# Minibinder design against a GAE domain-containing protein

The target is a GAE domain-containing protein from Dothideomycetidae.

Target sequence: MADAQSNGNGPPATAPAQAPAGAAGGGDDEWEFSSSLPDQPTELTVTNSRIKTVFSVHRENDEIVISSRISNNTAQAISDLTFQLAVTKGLSLHLQPQSSRSLAPSQSNGITQTIRLQGVERGKGNGVKLRWRAGYSIAGVGMNEQGEIVGLGVL

Starting binder, 67 residues: LTEAEYRKLSRYLLRRYGLDPDEEFLPFFNYEPDEDGKGIVFSYYDFNDGSEKTIYLTYEQIERILQ

Modelled complex:
Amino acid sequence: MADAQSNGNGPPATAPAQAPAGAAGGGDDEWEFSSSLPDQPTELTVTNSRIKTVFSVHRENDEIVISSRISNNTAQAISDLTFQLAVTKGLSLHLQPQSSRSLAPSQSNGITQTIRLQGVERGKGNGVKLRWRAGYSIAGVGMNEQGEIVGLGVL
Amino acid sequence: LTEAEYRKLSRYLLRRYGLDPDEEFLPFFNYEPDEDGKGIVFSYYDFNDGSEKTIYLTYEQIERILQ
């Protein structure tokens, strides 16, 4: 008798073996010495859906500098990606050009962009509010993701 | 574009096209050179009507604006 309905849901596997074995560090660096241990991690995961967008945030003089990295979480190519921002009135922002508008299937960090924000007083980065939007295409079908970021950290 | 050029062009575009963002947020332009190398395509997203808008300026137009 064919009772073909398997109730095997997705695996509830929970045994993470995350320790990368072997000597750490490897020869992939010319060893940048950082004299400042980061006071706080300043990375923000902006979104993690079909695309993953991460901001790395720091201050340079009077500017907050955001290094944006976009990855493709799908097994399909992404094209025509445009990342767009709006910020609380009173602040000034420069969206420097994206490095690319496309992402290969599963490509990590394939689109990068530098974003410079002025007008935020030192220590007031958690008062910054941004709206973002990413428009892109998969197989000719237009996609749209958007959201808000409330706070960039104490900067 | 330099920071000063970007700021000046952004102010121009907001005024010229009557783009009054909502009361709380100000959108900023993404930009890239066009394929023919004759100008720059600016884009922004209007969160009020949910559409992407684009504006094309030739390098001659940009030069005049920045004078």
């Amino acid at each position: 008798m064919a009772d073909a309905q398997s109730n095997g849901n997705g695996p509830p596997a929970t045994a993470p073996a995350q320790a990368p074995a072997g000597a750490a560090g490897g020869g992939d660096d010319e060893w940048e010495f950082s004299s400042s241990l980061p006071d706080q991690p300043t990375e923000l995961t902006v979104t993690n859906s079909r695309i993953k967008t991460v901001f790395s945030v720091h201050r340079e003089n009077d500017e907050i500098v955001i290094s944006s990295r976009i990855s493709n979480n799908t097994a399909q190519a992404i094209s025509d990606l445009t990342f767009q921002l709006a910020v609380t009135k009173g602040l000034s922002l420069h969206l420097q050009p994206q490095s690319s508008r496309s992402l290969a299937p599963s490509q990590s960090n394939g689109i990068t962009q530098t974003i410079r924000l002025q007008g935020v007083e030192r220590g007031k980065g958690n008062g910054v509010k941004l709206r973002w939007r990413a428009g892109y295409s998969i197989a000719g079908v237009g996609m749209n993701e958007q959201g808000e970021i409330v706070g960039l950290g104490v900067l | 574009l330099t920071e000063a050029e970007y700021r000046k062009l952004s102010r121009y575009l907001l005024r010229r096209y009557g783009l009054d963002p909502d009361e709380e947020f100000l959108p900023f332009f993404n930009y890239e050179p066009d394929e023919d190398g004759k100008g720059i395509v600016f884009s922004y997203y209007d969160f009020n009507d949910g559409s992407e808008k684009t504006i094309y300026l030739t390098y001659e137009q940009i030069e005049r604006i920045l004078q």

All structures and binding outcomes here come from computation rather than measurement.

## Round 1

Leu26Ile/Glu52Thr in the binder is predicted to favor binding to the target. In the first strand, Ile26 keeps the backbone hydrogen bond to target Val87 and adds side-chain contact with target Lys89. In the fourth strand, Thr52 still hydrogen-bonds to target Gln84 but gives up the glutamate's packing there and its salt bridge to target Arg133. Both new residues are beta-branched, which generally suits strands, though neither can be credited alone. This design becomes the current lead.

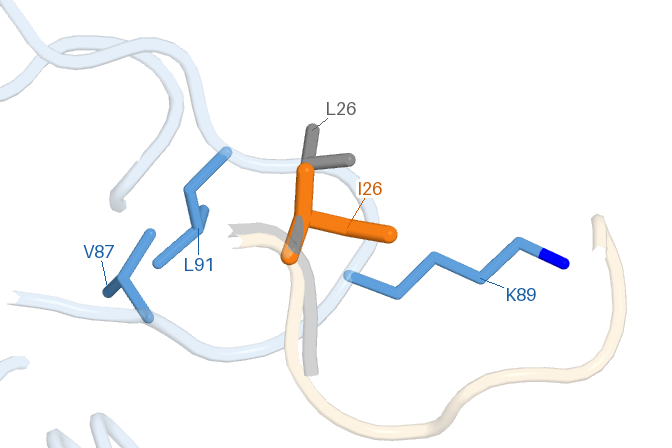
Leu26Ile beside target Val87, Lys89 and Leu91, with the old side chain in gray, the new one in orange and target residues in blue. Dashes in these pictures mark polar contacts in a single prediction; the text goes by what most predictions agree on, which may be fewer bonds.

## Round 2

Compared with the current lead, Tyr17Ala produces much looser predicted binding. Tyr17 sits in the binder's first helix and has no lasting contact with the target, yet with alanine the complex cannot be modelled reliably. Interface contacts do not explain this; the ring may support the binder's own fold. Tyr17 stays.

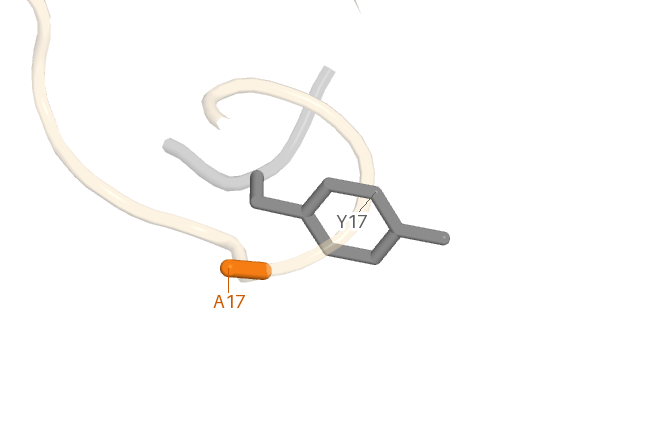
Tyr17Ala, with no target residue close enough to be drawn.

## Round 3

From what the model says, Tyr6Phe/Asn30Glu likely diminishes binding greatly. In the lead, helical Tyr6 rests against target His94, while Asn30 in the second strand hydrogen-bonds to the backbone of target Phe83 and touches target Leu95. The variant has no dependable placement on the target. Glutamate cannot donate a hydrogen bond as asparagine can, and phenylalanine lacks tyrosine's hydroxyl, so either change could be responsible. Neither is kept.

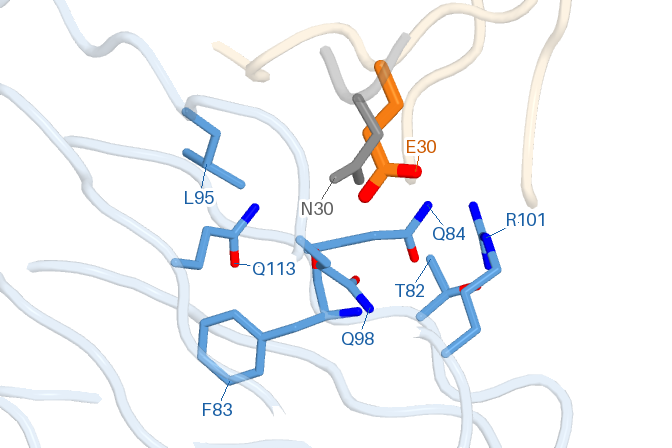
Asn30Glu among target Thr82, Phe83, Gln84, Leu95 and Gln98.

## Round 4

For Phe47Asn, the predicted binding is weakened relative to the current lead. Phe47 reaches from a binder loop onto target Ala86, Arg131, Trp132 and Arg133, whereas asparagine makes no persistent contact. A broad ring can cover this patch, including the nonpolar stems of the arginines, and a small amide probably cannot. Phe47 is retained.

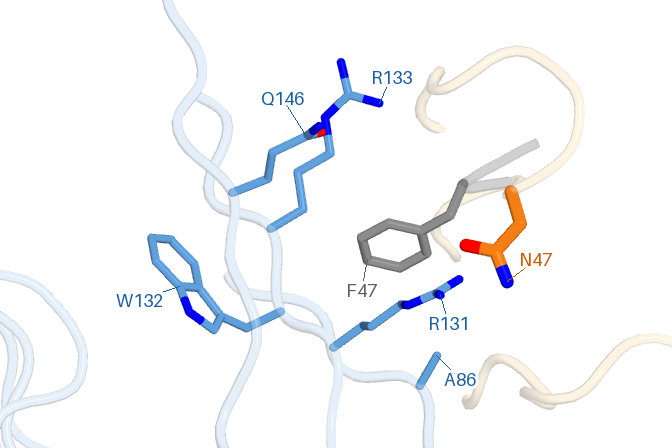
Phe47Asn near target Ala86, Arg131, Trp132 and Arg133.

## Round 5

Tyr45Trp, within the binding region, is predicted to disfavor binding. Tyr45, in the binder's third strand, lies against target Gln84 and Arg133 and hydrogen-bonds to target Gln146. Tryptophan loses that bond and spreads onto target Arg131 and Trp132, while binder Phe47 loses its hold on those same residues. The larger ring appears to compete with its neighbor, and new hydrogen bonds elsewhere do not make up the difference. The lead keeps Tyr45.

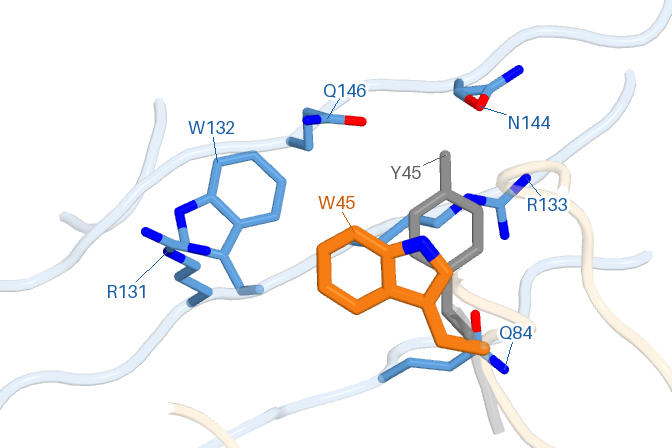
Tyr45Trp with target Gln84, Arg131, Trp132, Arg133 and Gln146.

## Round 6

Against the current lead, Tyr45Lys gives far looser computed binding. The tyrosine's contacts with target Gln84, Arg133 and Gln146 give way to a complex too uncertain to interpret. Lysine removes a flat packing surface and would bring positive charge near target Arg133, both plausible costs. With the tryptophan result, this suggests a need for a ring of the right size. The replacement is dropped.

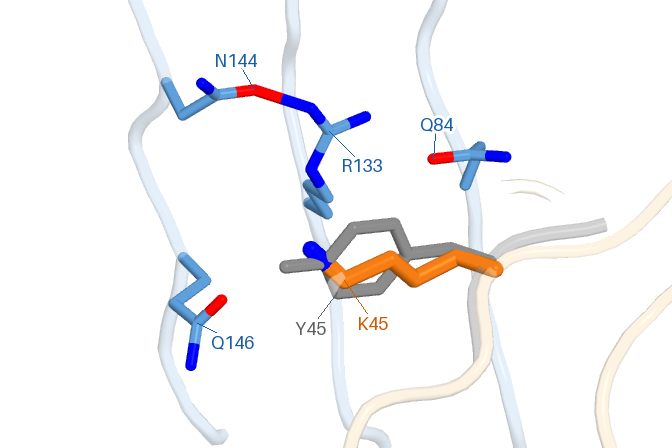
Tyr45Lys near target Gln84, Arg133, Asn144 and Gln146.

## Round 7

The model indicates that Tyr31Ile likely reduces binding sharply. From the binder's second strand, Tyr31 hydrogen-bonds to target His94 and leans on target Pro97. Isoleucine holds neither contact. Although it suits a strand, it is shorter and has no polar tip, so tyrosine's reach, ring and hydroxyl seem to matter more here. Tyr31 remains.

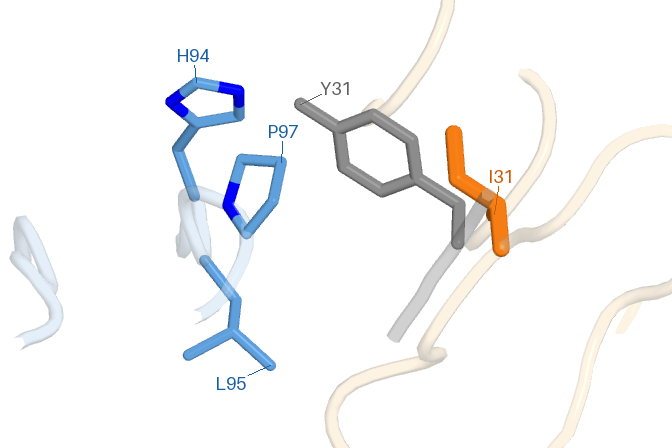
Tyr31Ile beside target His94, Leu95 and Pro97.

## Round 8

With Phe25Leu/Tyr45Arg, predicted binding is greatly weakened relative to the lead. Phe25, in the binder's first strand, normally covers target Ala86, Val87, Lys129, Leu130 and Arg131, and Tyr45 sits against target Gln84 and Arg133. With both rings gone, no reliable binding arrangement emerges. Arginine may repeat lysine's problem at position 45, so the separate cost of Leu25 is unknown. Both replacements are discarded.

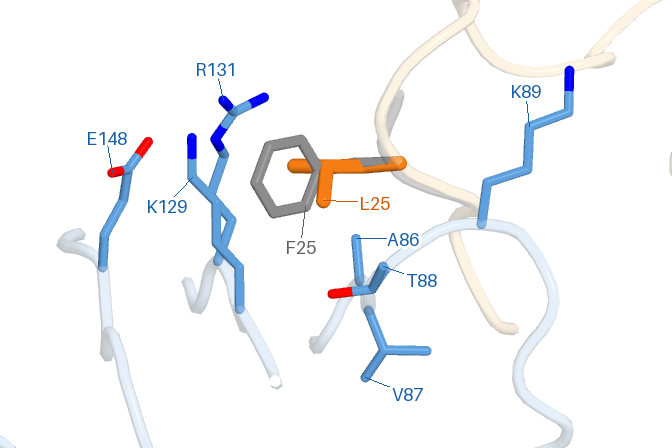
Phe25Leu near target Ala86, Val87, Lys129 and Arg131.

## Round 9

Glu3Ser, within the binding region, is expected to favor binding. In the lead, Glu3 of the binder's first helix forms a salt bridge with target Arg116 and hydrogen-bonds to target His94 and Gln96, but it also lies close to the negative charge of target Glu63. Serine keeps only the hydrogen bond and packing with His94. Relief of the repulsion plausibly outweighs the lost contacts. Ser3 joins the current lead.

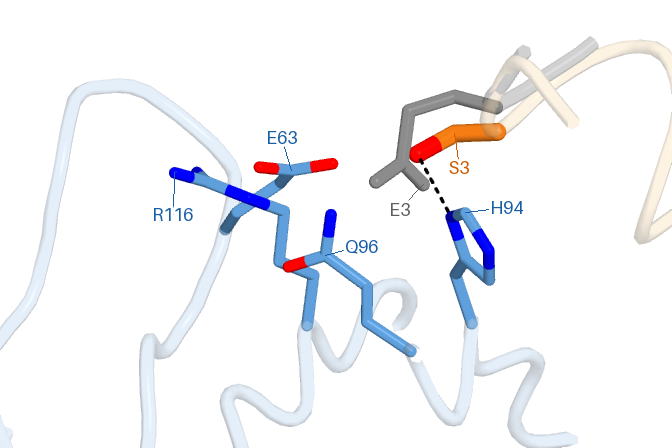
Glu3Ser with target Glu63, His94, Gln96 and Arg116.

## Round 10

Compared with the current lead, Phe28Gln produces tighter predicted binding. This binder loop residue keeps its backbone hydrogen bond to target Leu85 and its contacts with target Val87 and Leu93, while its side chain trades target Ser92 for Leu85. Binder Arg7 now reaches target Ser92 and hydrogen-bonds to target Gln118. The slimmer glutamine may leave room for that arginine, which would explain how losing a ring can help. Gln28 is carried forward.

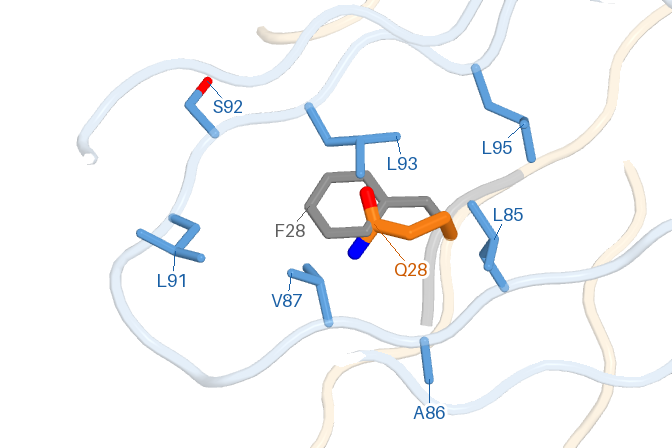
Phe28Gln among target Leu85, Val87, Ser92 and Leu93.

## Round 11

According to the model, Glu23Ala/Asp34His likely has little effect on binding. Both positions are in binder loops. Residue 23 only grazes target Lys89 as either glutamate or alanine, and residue 34 stays out of regular contact. These acids appear to contribute little to the interface, and the lead is unchanged.

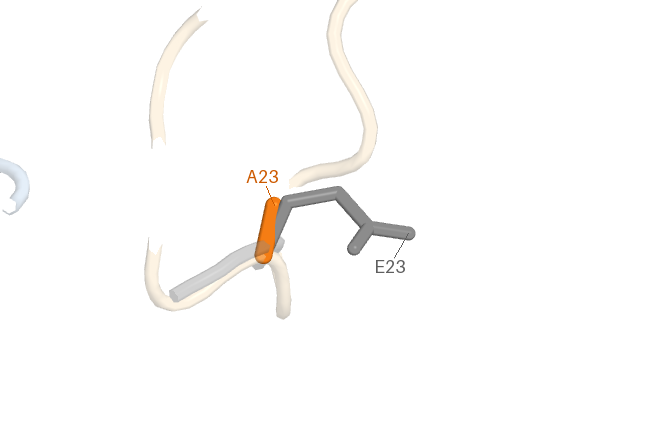
Glu23Ala, with no target residue near enough to appear.

## Round 12

For Tyr6His, the computed binding is weakened relative to the current lead. Tyr6 now lies against target Leu93 and His94, while the smaller, more polar histidine touches only His94. Binder Gln28 gains a hydrogen bond to the Leu93 backbone, but binder Arg7 loses its salt bridge to target Glu63 and its hydrogen bonds to target Ser92 and the Arg116 backbone. Tyrosine may help seat the helix so that Arg7 can engage, and it is kept.

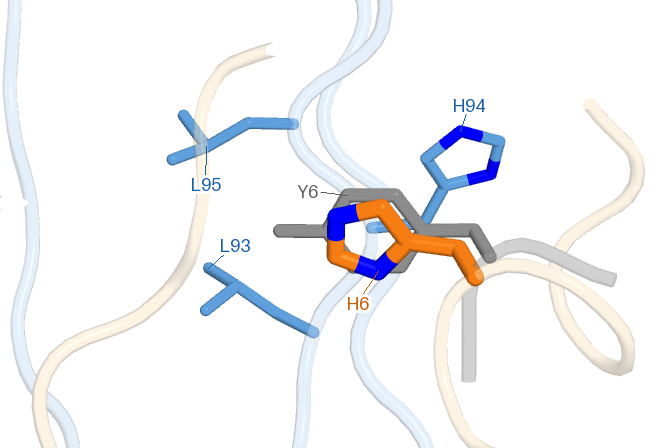
Tyr6His beside target Leu93, His94 and Leu95.

## Round 13

Asn48Asp is predicted to have a neutral influence on binding. Although it follows Phe47 in the binder's loop, residue 48 makes no sustained target contact in either form. The added negative charge apparently finds no partner, despite the target arginines beside Phe47. The lead retains Asn48.

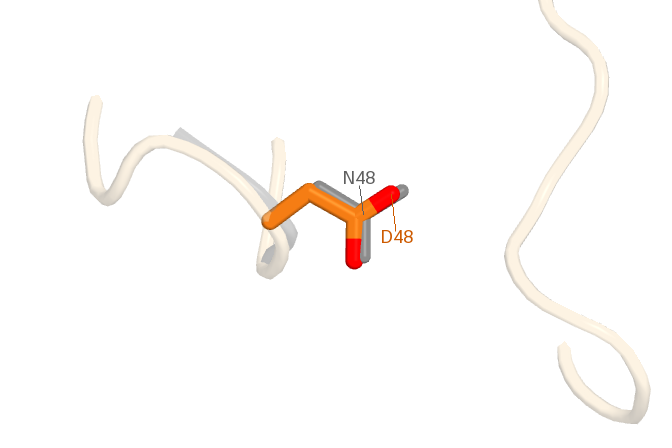
Asn48Asp, with no target residue within drawing range.

## Round 14

Set against the current lead, Asn48Asp/Asp49Asn produces roughly equivalent predicted binding. The pair moves a negative charge one place along the binder's loop, and neither residue engages the target before or after. As in the previous round, modest polar changes here seem to be tolerated without benefit. The pair is not adopted.

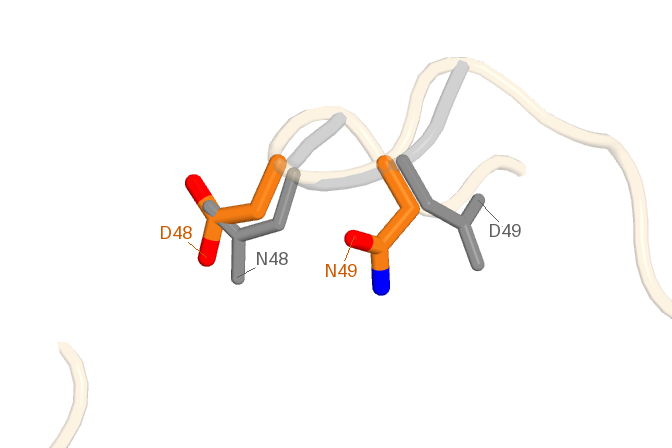
Asn48Asp/Asp49Asn, with no target residue close enough to be shown.

## Round 15

The model suggests that Arg7Tyr/Tyr45Ser likely diminishes binding severely. From the binder's first helix, Arg7 forms a salt bridge with target Glu63 and hydrogen-bonds to target Ser92, Gln118 and the Arg116 backbone. Tyrosine lies against that area but makes none of these polar links. Ser45 still touches target Gln84 and Arg133, even hydrogen-bonding to the latter, but offers much less surface than a ring. Binder Thr52 also loses its bond to Gln84. Either replacement could account for the drop, and neither is kept.

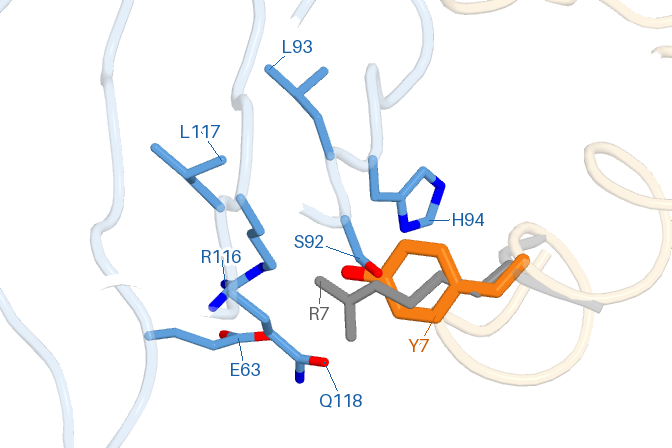
Arg7Tyr near target Glu63, Ser92, Leu93, Arg116 and Gln118.

## Round 16

With Glu35Pro, predicted binding is essentially unchanged relative to the lead. Neither side chain at this binder loop position has a stable target contact, and the loop seems to accommodate proline's restricted backbone. Binder Tyr6 picks up contact with target Leu95 without a clear benefit. Glu35 stays.

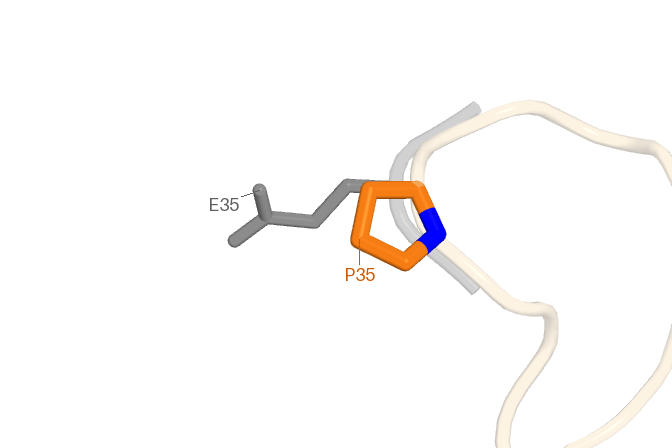
Glu35Pro, with no target residue near enough to be drawn.

## Round 17

Thr2Ser/Tyr44Glu, at the margins of the binding region, is predicted to disfavor binding. Before and after, binder residue 2 only brushes target His94, and residue 44 in the third strand only brushes target Gln84. Elsewhere, binder Arg7 loses its hydrogen bond to the target Arg116 backbone, and binder Thr52 loses its bond to Gln84. The effect looks indirect, perhaps through poorer support of the binder's sheet or helix, and cannot be assigned to one replacement. The lead stands.

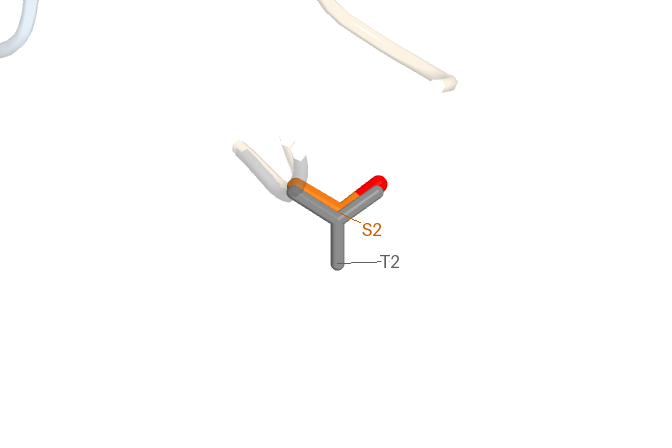
Thr2Ser, with no target residue close enough to appear.

## The best design

The best design is the lead from round 10, carrying Glu3Ser/Leu26Ile/Phe28Gln/Glu52Thr. Its predicted binding is far better than that of the starting binder, and its interface is modelled with confidence.

Final sequence: LTSAEYRKLSRYLLRRYGLDPDEEFIPQFNYEPDEDGKGIVFSYYDFNDGSTKTIYLTYEQIERILQ

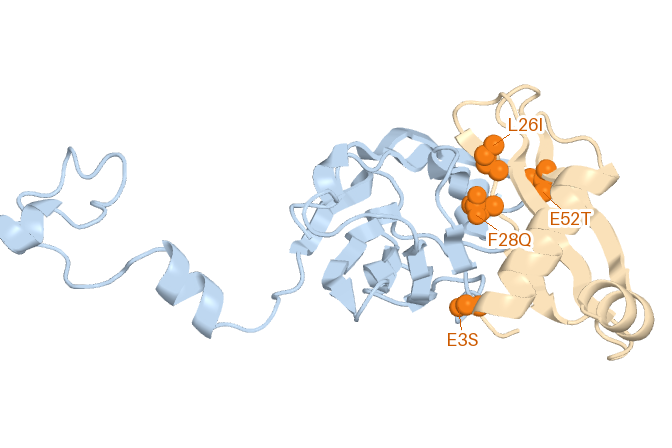
The whole final complex, with the target in pale blue, the binder in pale orange and side chains that differ from the start as orange spheres.

## What this target wants from a binder

The predictions favor a binder that pairs its backbone with the target's Leu85 to Lys89 stretch, here through Glu24, Ile26 and Gln28. Binder Asn30 extends this with a side-chain bond to the target Phe83 backbone, and Thr52 bonds to target Gln84. At binder position 28, glutamine is preferred to phenylalanine.

Aromatic side chains carry much of the remaining modelled interface. Binder Phe25, Tyr45 and Phe47 cover the target face running from Gln84 and Ala86 across to Arg131 and Arg133, while binder Tyr6 and Tyr31 both meet target His94. Single replacements support the choices at positions 6, 31, 45 and 47; Phe25 is changed only in a pair. Near target Glu63, the predictions favor a small, neutral residue at binder position 3. The arginine at position 7 supplies a complementary charge and hydrogen bonds, though it too is never tested alone.

The predictions argue against an acid at binder position 3, tryptophan or lysine at 45, and smaller substitutes for the rings at 6, 31 and 47. They also caution against stripping Tyr17 down to alanine, even though it is away from the interface. The changes tried at loop positions 23, 34, 35, 48 and 49 make little predicted difference.